Q: What is the target, and where does the binder sit?

A: It is subunit IIA of a PTS glucose transporter from Flaviflexus, possibly just one domain. The binder, a nanobody, covers a site formed by helices, strands and loops. All structures and changes in binding described here are computed, with none measured.

Q: The target sequence is: MNFYSPIAGTVLGLESVPDPVFSSLMLGPGCAIDPSETGVMTVLSPCDGEVTSVRSHAVVVSSCLVHAGIDTHKSDALTALVKEGDQVSVGTPLITVDLDRLGDLESMVVVTFPQKRTNAWNQGVAPGAQVTAGDLLGKLD

The starting nanobody is: QVQLQESGGGLVQPGGSLRLSCAASGTITSDTSLGWYRQAPGKERELVASIFEDIVTSYAESVEGRFTISRDNVKNTLYLQMNSLKPEDTAMYYCRDYNRQSWGQGTQVTVSS

This is the structural model for those sequences.
């Protein structure tokens, strides 16, 4: 099953995310994207599926957690655009982030698979690569 | 820093149930990420169940459908309800606070006839 970048930016491995919840793989394998966007950023769904959990800063689509920023539960700069039970496709807007209002909070978007083993994720782009929204990130076996 | 103390372990027959508790000395909120791990003799410590910011709950495949992680933020306590216990569930069980990178001391669960 293929997964696509939710934003434009630089791909990072989870080990480079400055949060031990992600870097320890508590939430499964995956990657992060450090945004190249400015102003109001729209975080897009990386896959087709049903929305099963929604917060202003995080959405779960099928087996995929899409988390906008780090420690952003503390911020009011983020708005969810979907609700639980919605059926979404690759590229469906999930969250808006007003990058000018995040202050010092990290803005990277993290994509992880909490129910998957580390070796189930096959990253299709190297860390450091530039992507645009909708580019292939990798696949689950 | 948060001090974590597990309790509720013991000896139980196969098919039985136990409820583990993990009391935290500091405040646990809906923004705290917590988990249960276990370590059997001669094995590495493995993730059993986790809860991330009230958003995602995850279980190891071997316990899915039998174990339920939950928490009570008023009591600053994490729980693990373990049903349909099997001999392979025998282990020392530890709770973890991911945000503070803290571990508890462990509580022993032994499933034996």

How do they meet?

A: Numbering runs sequentially along each chain, without an antibody scheme. The nanobody's CDR2 makes most of the contacts, reaching hydrophobic target residues such as Val21, Met26 and Leu27, and polar ones such as Arg55 and His57. CDR1 and CDR3 also touch the site. Each candidate mutates the parent, meaning the best nanobody so far.

Q: What does Ser30Lys do in CDR1?

A: It scores above the starting design and becomes the parent. Ser30 has no stable contact, whereas Lys30 hydrogen-bonds through its backbone to the target's Arg55. The binder's Asp31 and Glu53 gain salt bridges to that arginine, and its Leu47 meets the target's Met26. These gains may outweigh placing two positive charges close together.

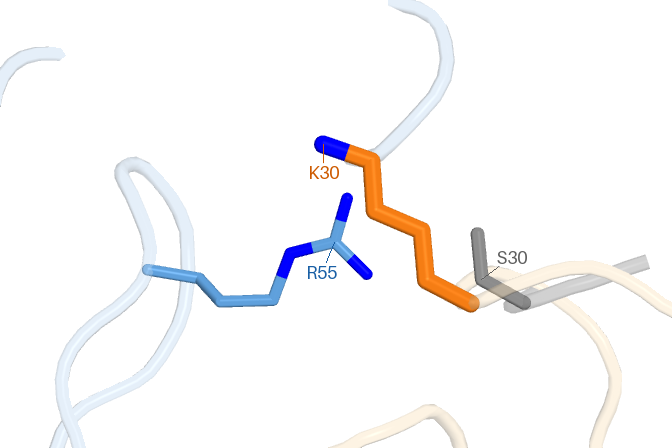
Ser30Lys beside Arg55, with the old side chain gray, the new one orange and target residues blue. Each close-up shows one of several predicted models, with close polar atoms joined by dashes; the text follows the consensus of the predictions, so the two can differ.

Q: And Asp31Glu, next door?

A: This candidate scores below the parent. Glu31 still rests against the target's His73, but the salt bridges from binder positions 31 and 53 to Arg55 disappear, despite a new backbone hydrogen bond there from the binder's Asp54. The charge is unchanged, so the extra length probably misplaces the carboxylate.

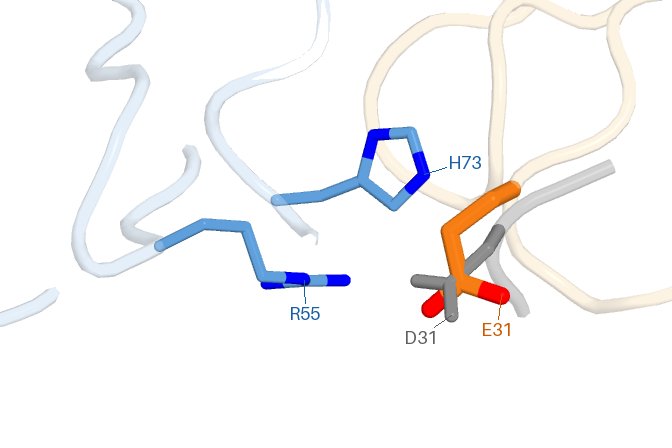
Asp31Glu with the target's Arg55 and His73.

Q: What about Phe52Arg with Ile55Leu, both in CDR2?

A: The pair scores far below the parent, and no reliable binding arrangement emerges. In the parent, Phe52 lies against the target's Val21, Leu27, Leu65 and His67, while Ile55 touches Arg55 and makes a backbone hydrogen bond to the target's Ser53. Burying a charge among those hydrophobic residues could be costly, but neither mutation is tested alone.

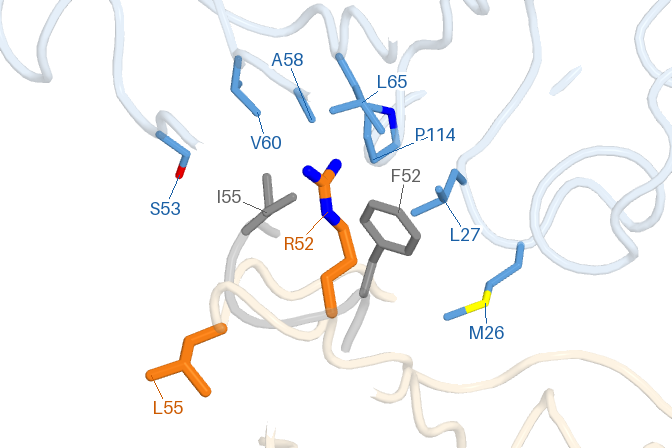
Phe52Arg and Ile55Leu overlaid on the parent's pose, with target residues including Leu27, Ser53 and Leu65.

Q: How does Ser58Arg fare, further along CDR2?

A: It scores level with the parent, which stays. Ser58 touches the target's Pro114; arginine instead meets Gly28 and hydrogen-bonds to the backbone of Met26, Pro114 and Lys116. The binder's Leu47 loses Met26, however. That loss, or the cost of immobilizing a flexible side chain, may cancel the new bonds.

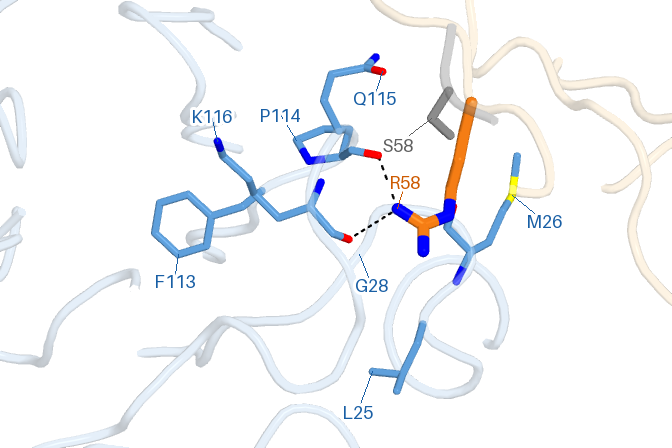
Ser58Arg with target residues including Met26, Gly28, Pro114 and Lys116.

Q: And Ser58Phe at the same position?

A: Phenylalanine scores below the parent's serine. It keeps the contact with the target's Pro114 and adds Gln115, so the contacts alone do not explain the drop. A rigid ring may fit poorly beside this loop.

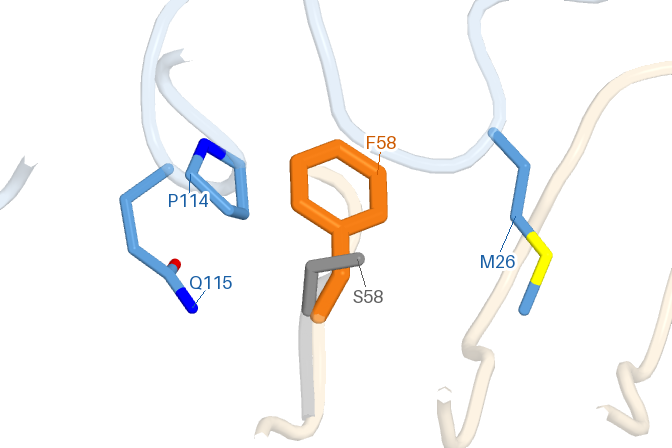
Ser58Phe with the target's Met26, Pro114 and Gln115.

Q: What happens with Phe52Tyr and Glu53Gln together?

A: They score above the parent, and both are carried forward. Tyr52 keeps the target's Val21, Leu27 and His67, trades Leu65 for Met26, and adds a hydrogen bond to His67. Gln53 gives up glutamate's salt bridge to Arg55 but hydrogen-bonds to the target's His73 as well as His57. A hydroxyl and an amide both suit histidine partners, though the credit cannot be divided.

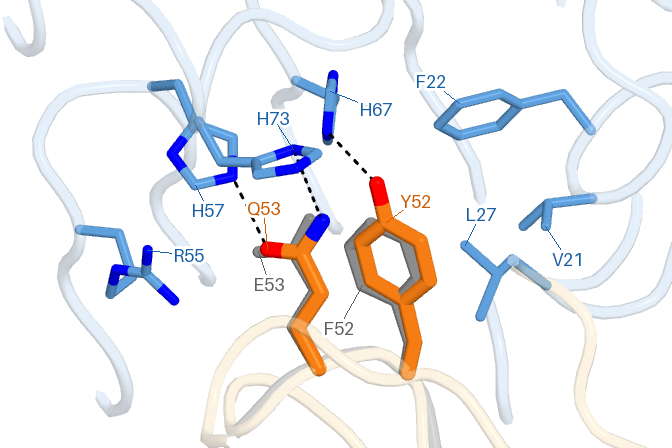
Phe52Tyr and Glu53Gln with target residues including His57, His67 and His73.

Q: What of Thr57Leu in CDR2?

A: It scores far below the parent, with no dependable pose. Thr57 hydrogen-bonds through its backbone to the target's Gln115. Leucine could in principle do likewise, so perhaps threonine's small, branched side chain helps hold the backbone in place.

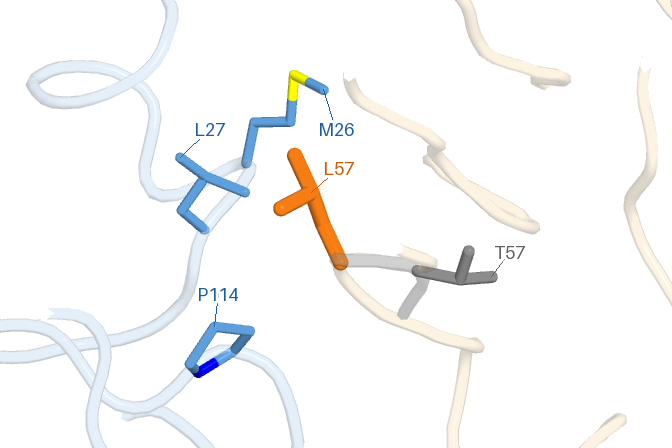
Thr57Leu overlaid on the parent's pose, with the target's Met26, Leu27 and Pro114.

Q: And Ser50Ile, at the start of CDR2?

A: This one scores far above the parent and replaces it. Serine touches only the target's Met26, while isoleucine reaches Val21 too. The binder's Tyr52 gains the target's Phe22, and Lys30 settles against Arg55 with a backbone hydrogen bond. A larger nonpolar side chain probably fills space on the hydrophobic patch that serine leaves open.

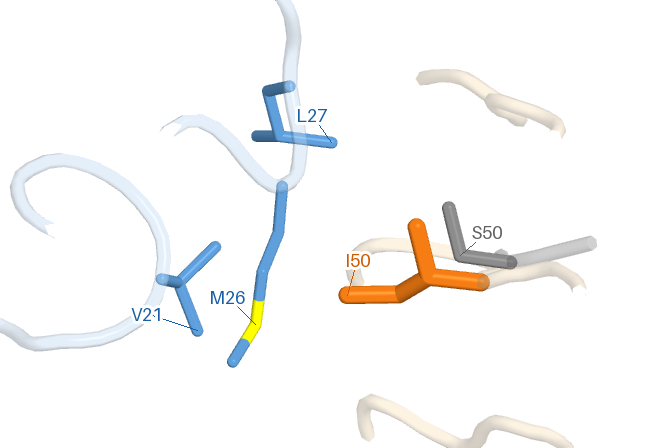
Ser50Ile with the target's Val21, Met26 and Leu27.

Q: How does Ser58Val compare?

A: Its score is about even with the parent's, so serine stays. In this parent, Ser58 hydrogen-bonds to the target backbone at Met26 and Pro114. Valine loses those bonds but keeps the contacts with Leu27 and Pro114, while the binder's Val56 loses Leu27. The bonds appear dispensable, perhaps because nonpolar packing compensates.

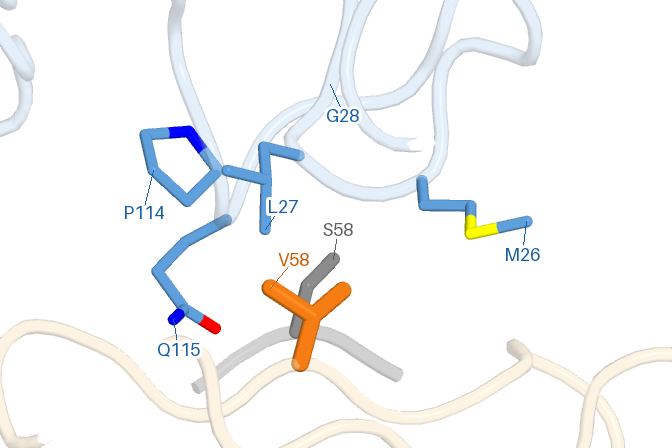
Ser58Val with target residues including Met26, Leu27 and Pro114.

Q: What does Gln53Tyr do?

A: The candidate scores far below the parent. Tyrosine lies against the target's His57 and His73 and keeps glutamine's hydrogen bond to His73, but loses the one to His57. The binder's Ile50 also loses Met26, and Val56 loses Leu27, suggesting that the ring pushes CDR2 away from the hydrophobic patch.

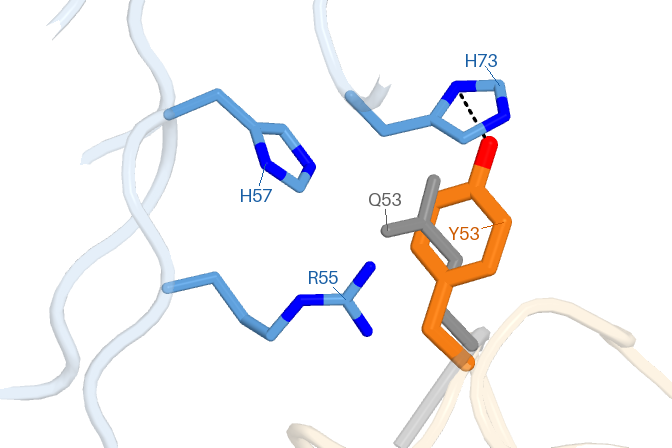
Gln53Tyr with the target's Arg55, His57 and His73.

Q: And Tyr52His?

A: Histidine scores below the parent's tyrosine. Of the contacts with the target's Val21, Phe22, Leu27 and His67, only Leu27 survives, and the hydrogen bond to His67 goes. The smaller, more polar ring seems unable to span the patch.

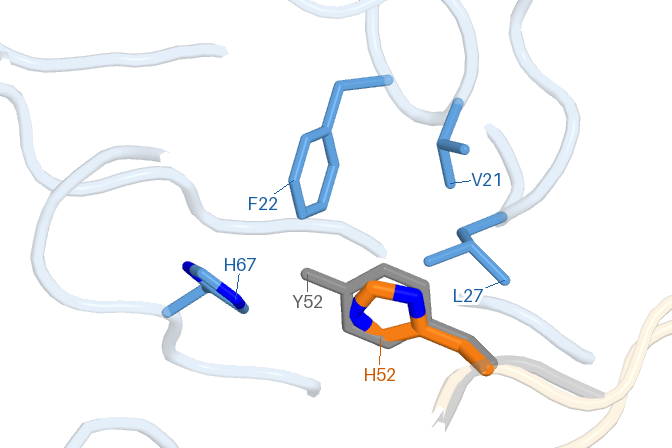
Tyr52His with the target's Val21, Phe22, Leu27 and His67.

Q: What about Tyr98Phe, in CDR3?

A: The score hardly moves, and the parent keeps tyrosine. Phenylalanine stays against the target's Met26 but loses Val21, so that contact and the hydroxyl appear to matter little.

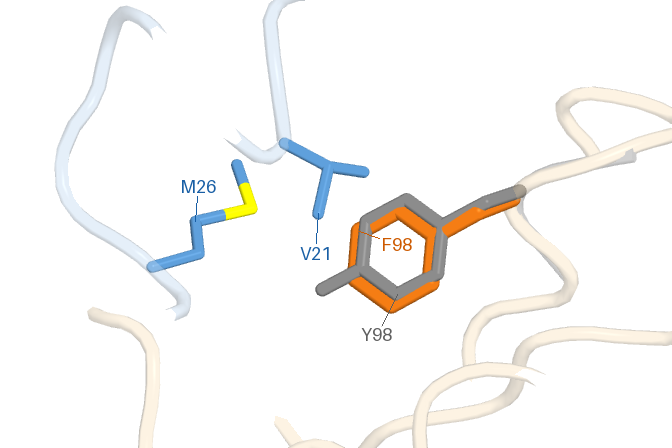
Tyr98Phe with the target's Val21 and Met26.

Q: How do Ile50Tyr and Gln53Thr fare together?

A: Far below the parent is where they score, and the complex cannot be placed with confidence. The parent's Ile50 fits against the target's Val21 and Met26, and its Gln53 bonds to His57 and His73. Tyrosine may be too bulky or threonine too short; the pair does not reveal which.

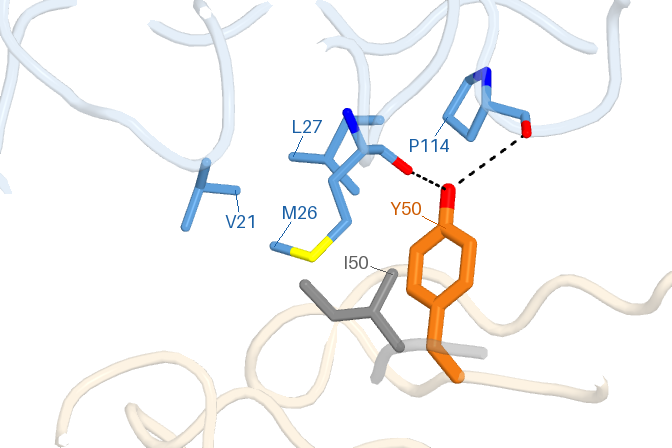
Ile50Tyr with the target's Val21, Met26, Leu27 and Pro114.

Q: And Lys30Arg, back in CDR1?

A: It scores much like the parent, so lysine remains. Arginine still leans on the target's Arg55, with the same closeness of positive charges, but lacks the backbone hydrogen bond. Either long side chain seems to serve, even without that bond.

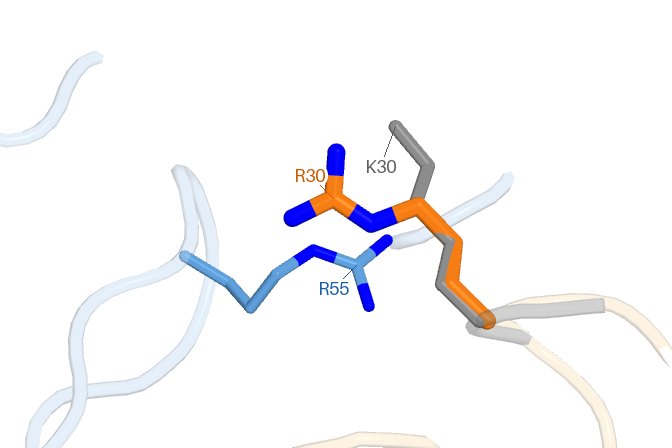
Lys30Arg beside the target's Arg55.

Q: What happens with Ile55Val plus Thr57Leu?

A: The combination scores far below the parent and yields no trustworthy pose. The parent's residues at these positions make backbone hydrogen bonds to the target's Ser53 and Gln115, respectively. Thr57Leu alone causes a similar drop, so little can be inferred about Ile55Val.

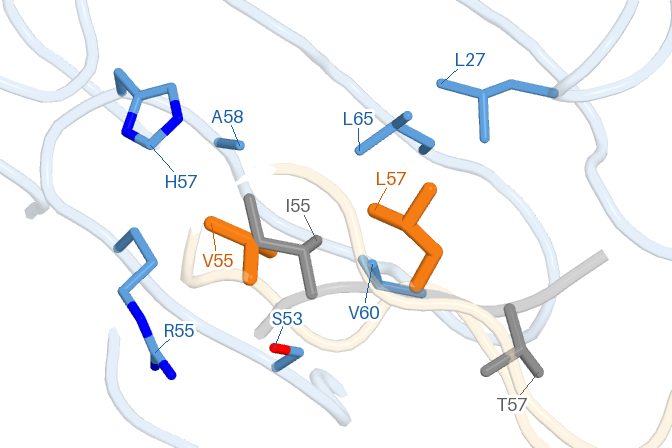
Ile55Val and Thr57Leu with target residues including Leu27, Ser53 and Arg55.

Q: Which design is best overall?

A: The one carrying Ser30Lys, Ser50Ile, Phe52Tyr and Glu53Gln. It scores far above the start, with a confidently predicted interface.

Its sequence is: QVQLQESGGGLVQPGGSLRLSCAASGTITKDTSLGWYRQAPGKERELVAIIYQDIVTSYAESVEGRFTISRDNVKNTLYLQMNSLKPEDTAMYYCRDYNRQSWGQGTQVTVSS

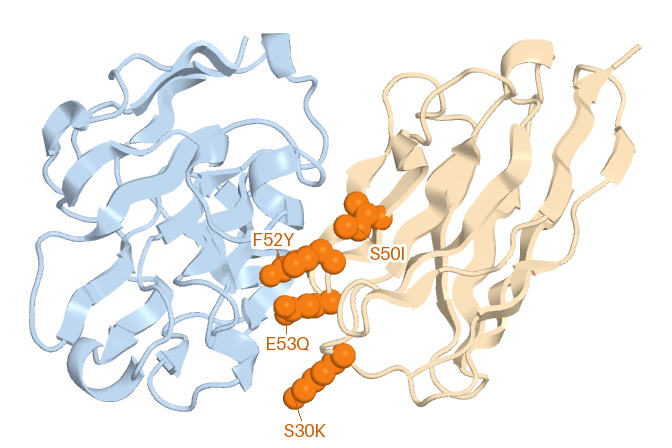
The whole final complex, target pale blue and binder pale orange, with side chains that differ from the start as orange spheres.

Q: What does this target want from a binder?

A: The predictions favor covering the target's Val21, Phe22, Met26 and Leu27 with a medium-sized hydrophobic side chain at binder position 50, as in isoleucine, and a large aromatic at 52, where tyrosine also bonds to His67. Tyrosine or phenylalanine serves at 98.

Around that patch, they favor the binder's Gln53 between the target's His57 and His73, and lysine or arginine at 30 beside the target's Arg55. The binder's Asp31 and Asp54 form salt bridges with that arginine, and its framework Glu61 pairs with the target's Arg117. Binder residues Ile55 and Thr57 supply backbone hydrogen bonds, while position 58 accepts serine, valine or arginine, depending on the parent tested.

The predictions disfavor glutamate at binder position 31, histidine at 52, tyrosine at 53, leucine at 57 and phenylalanine at 58. Phe52Arg with Ile55Leu, and Ile50Tyr with Gln53Thr, are disfavored as pairs.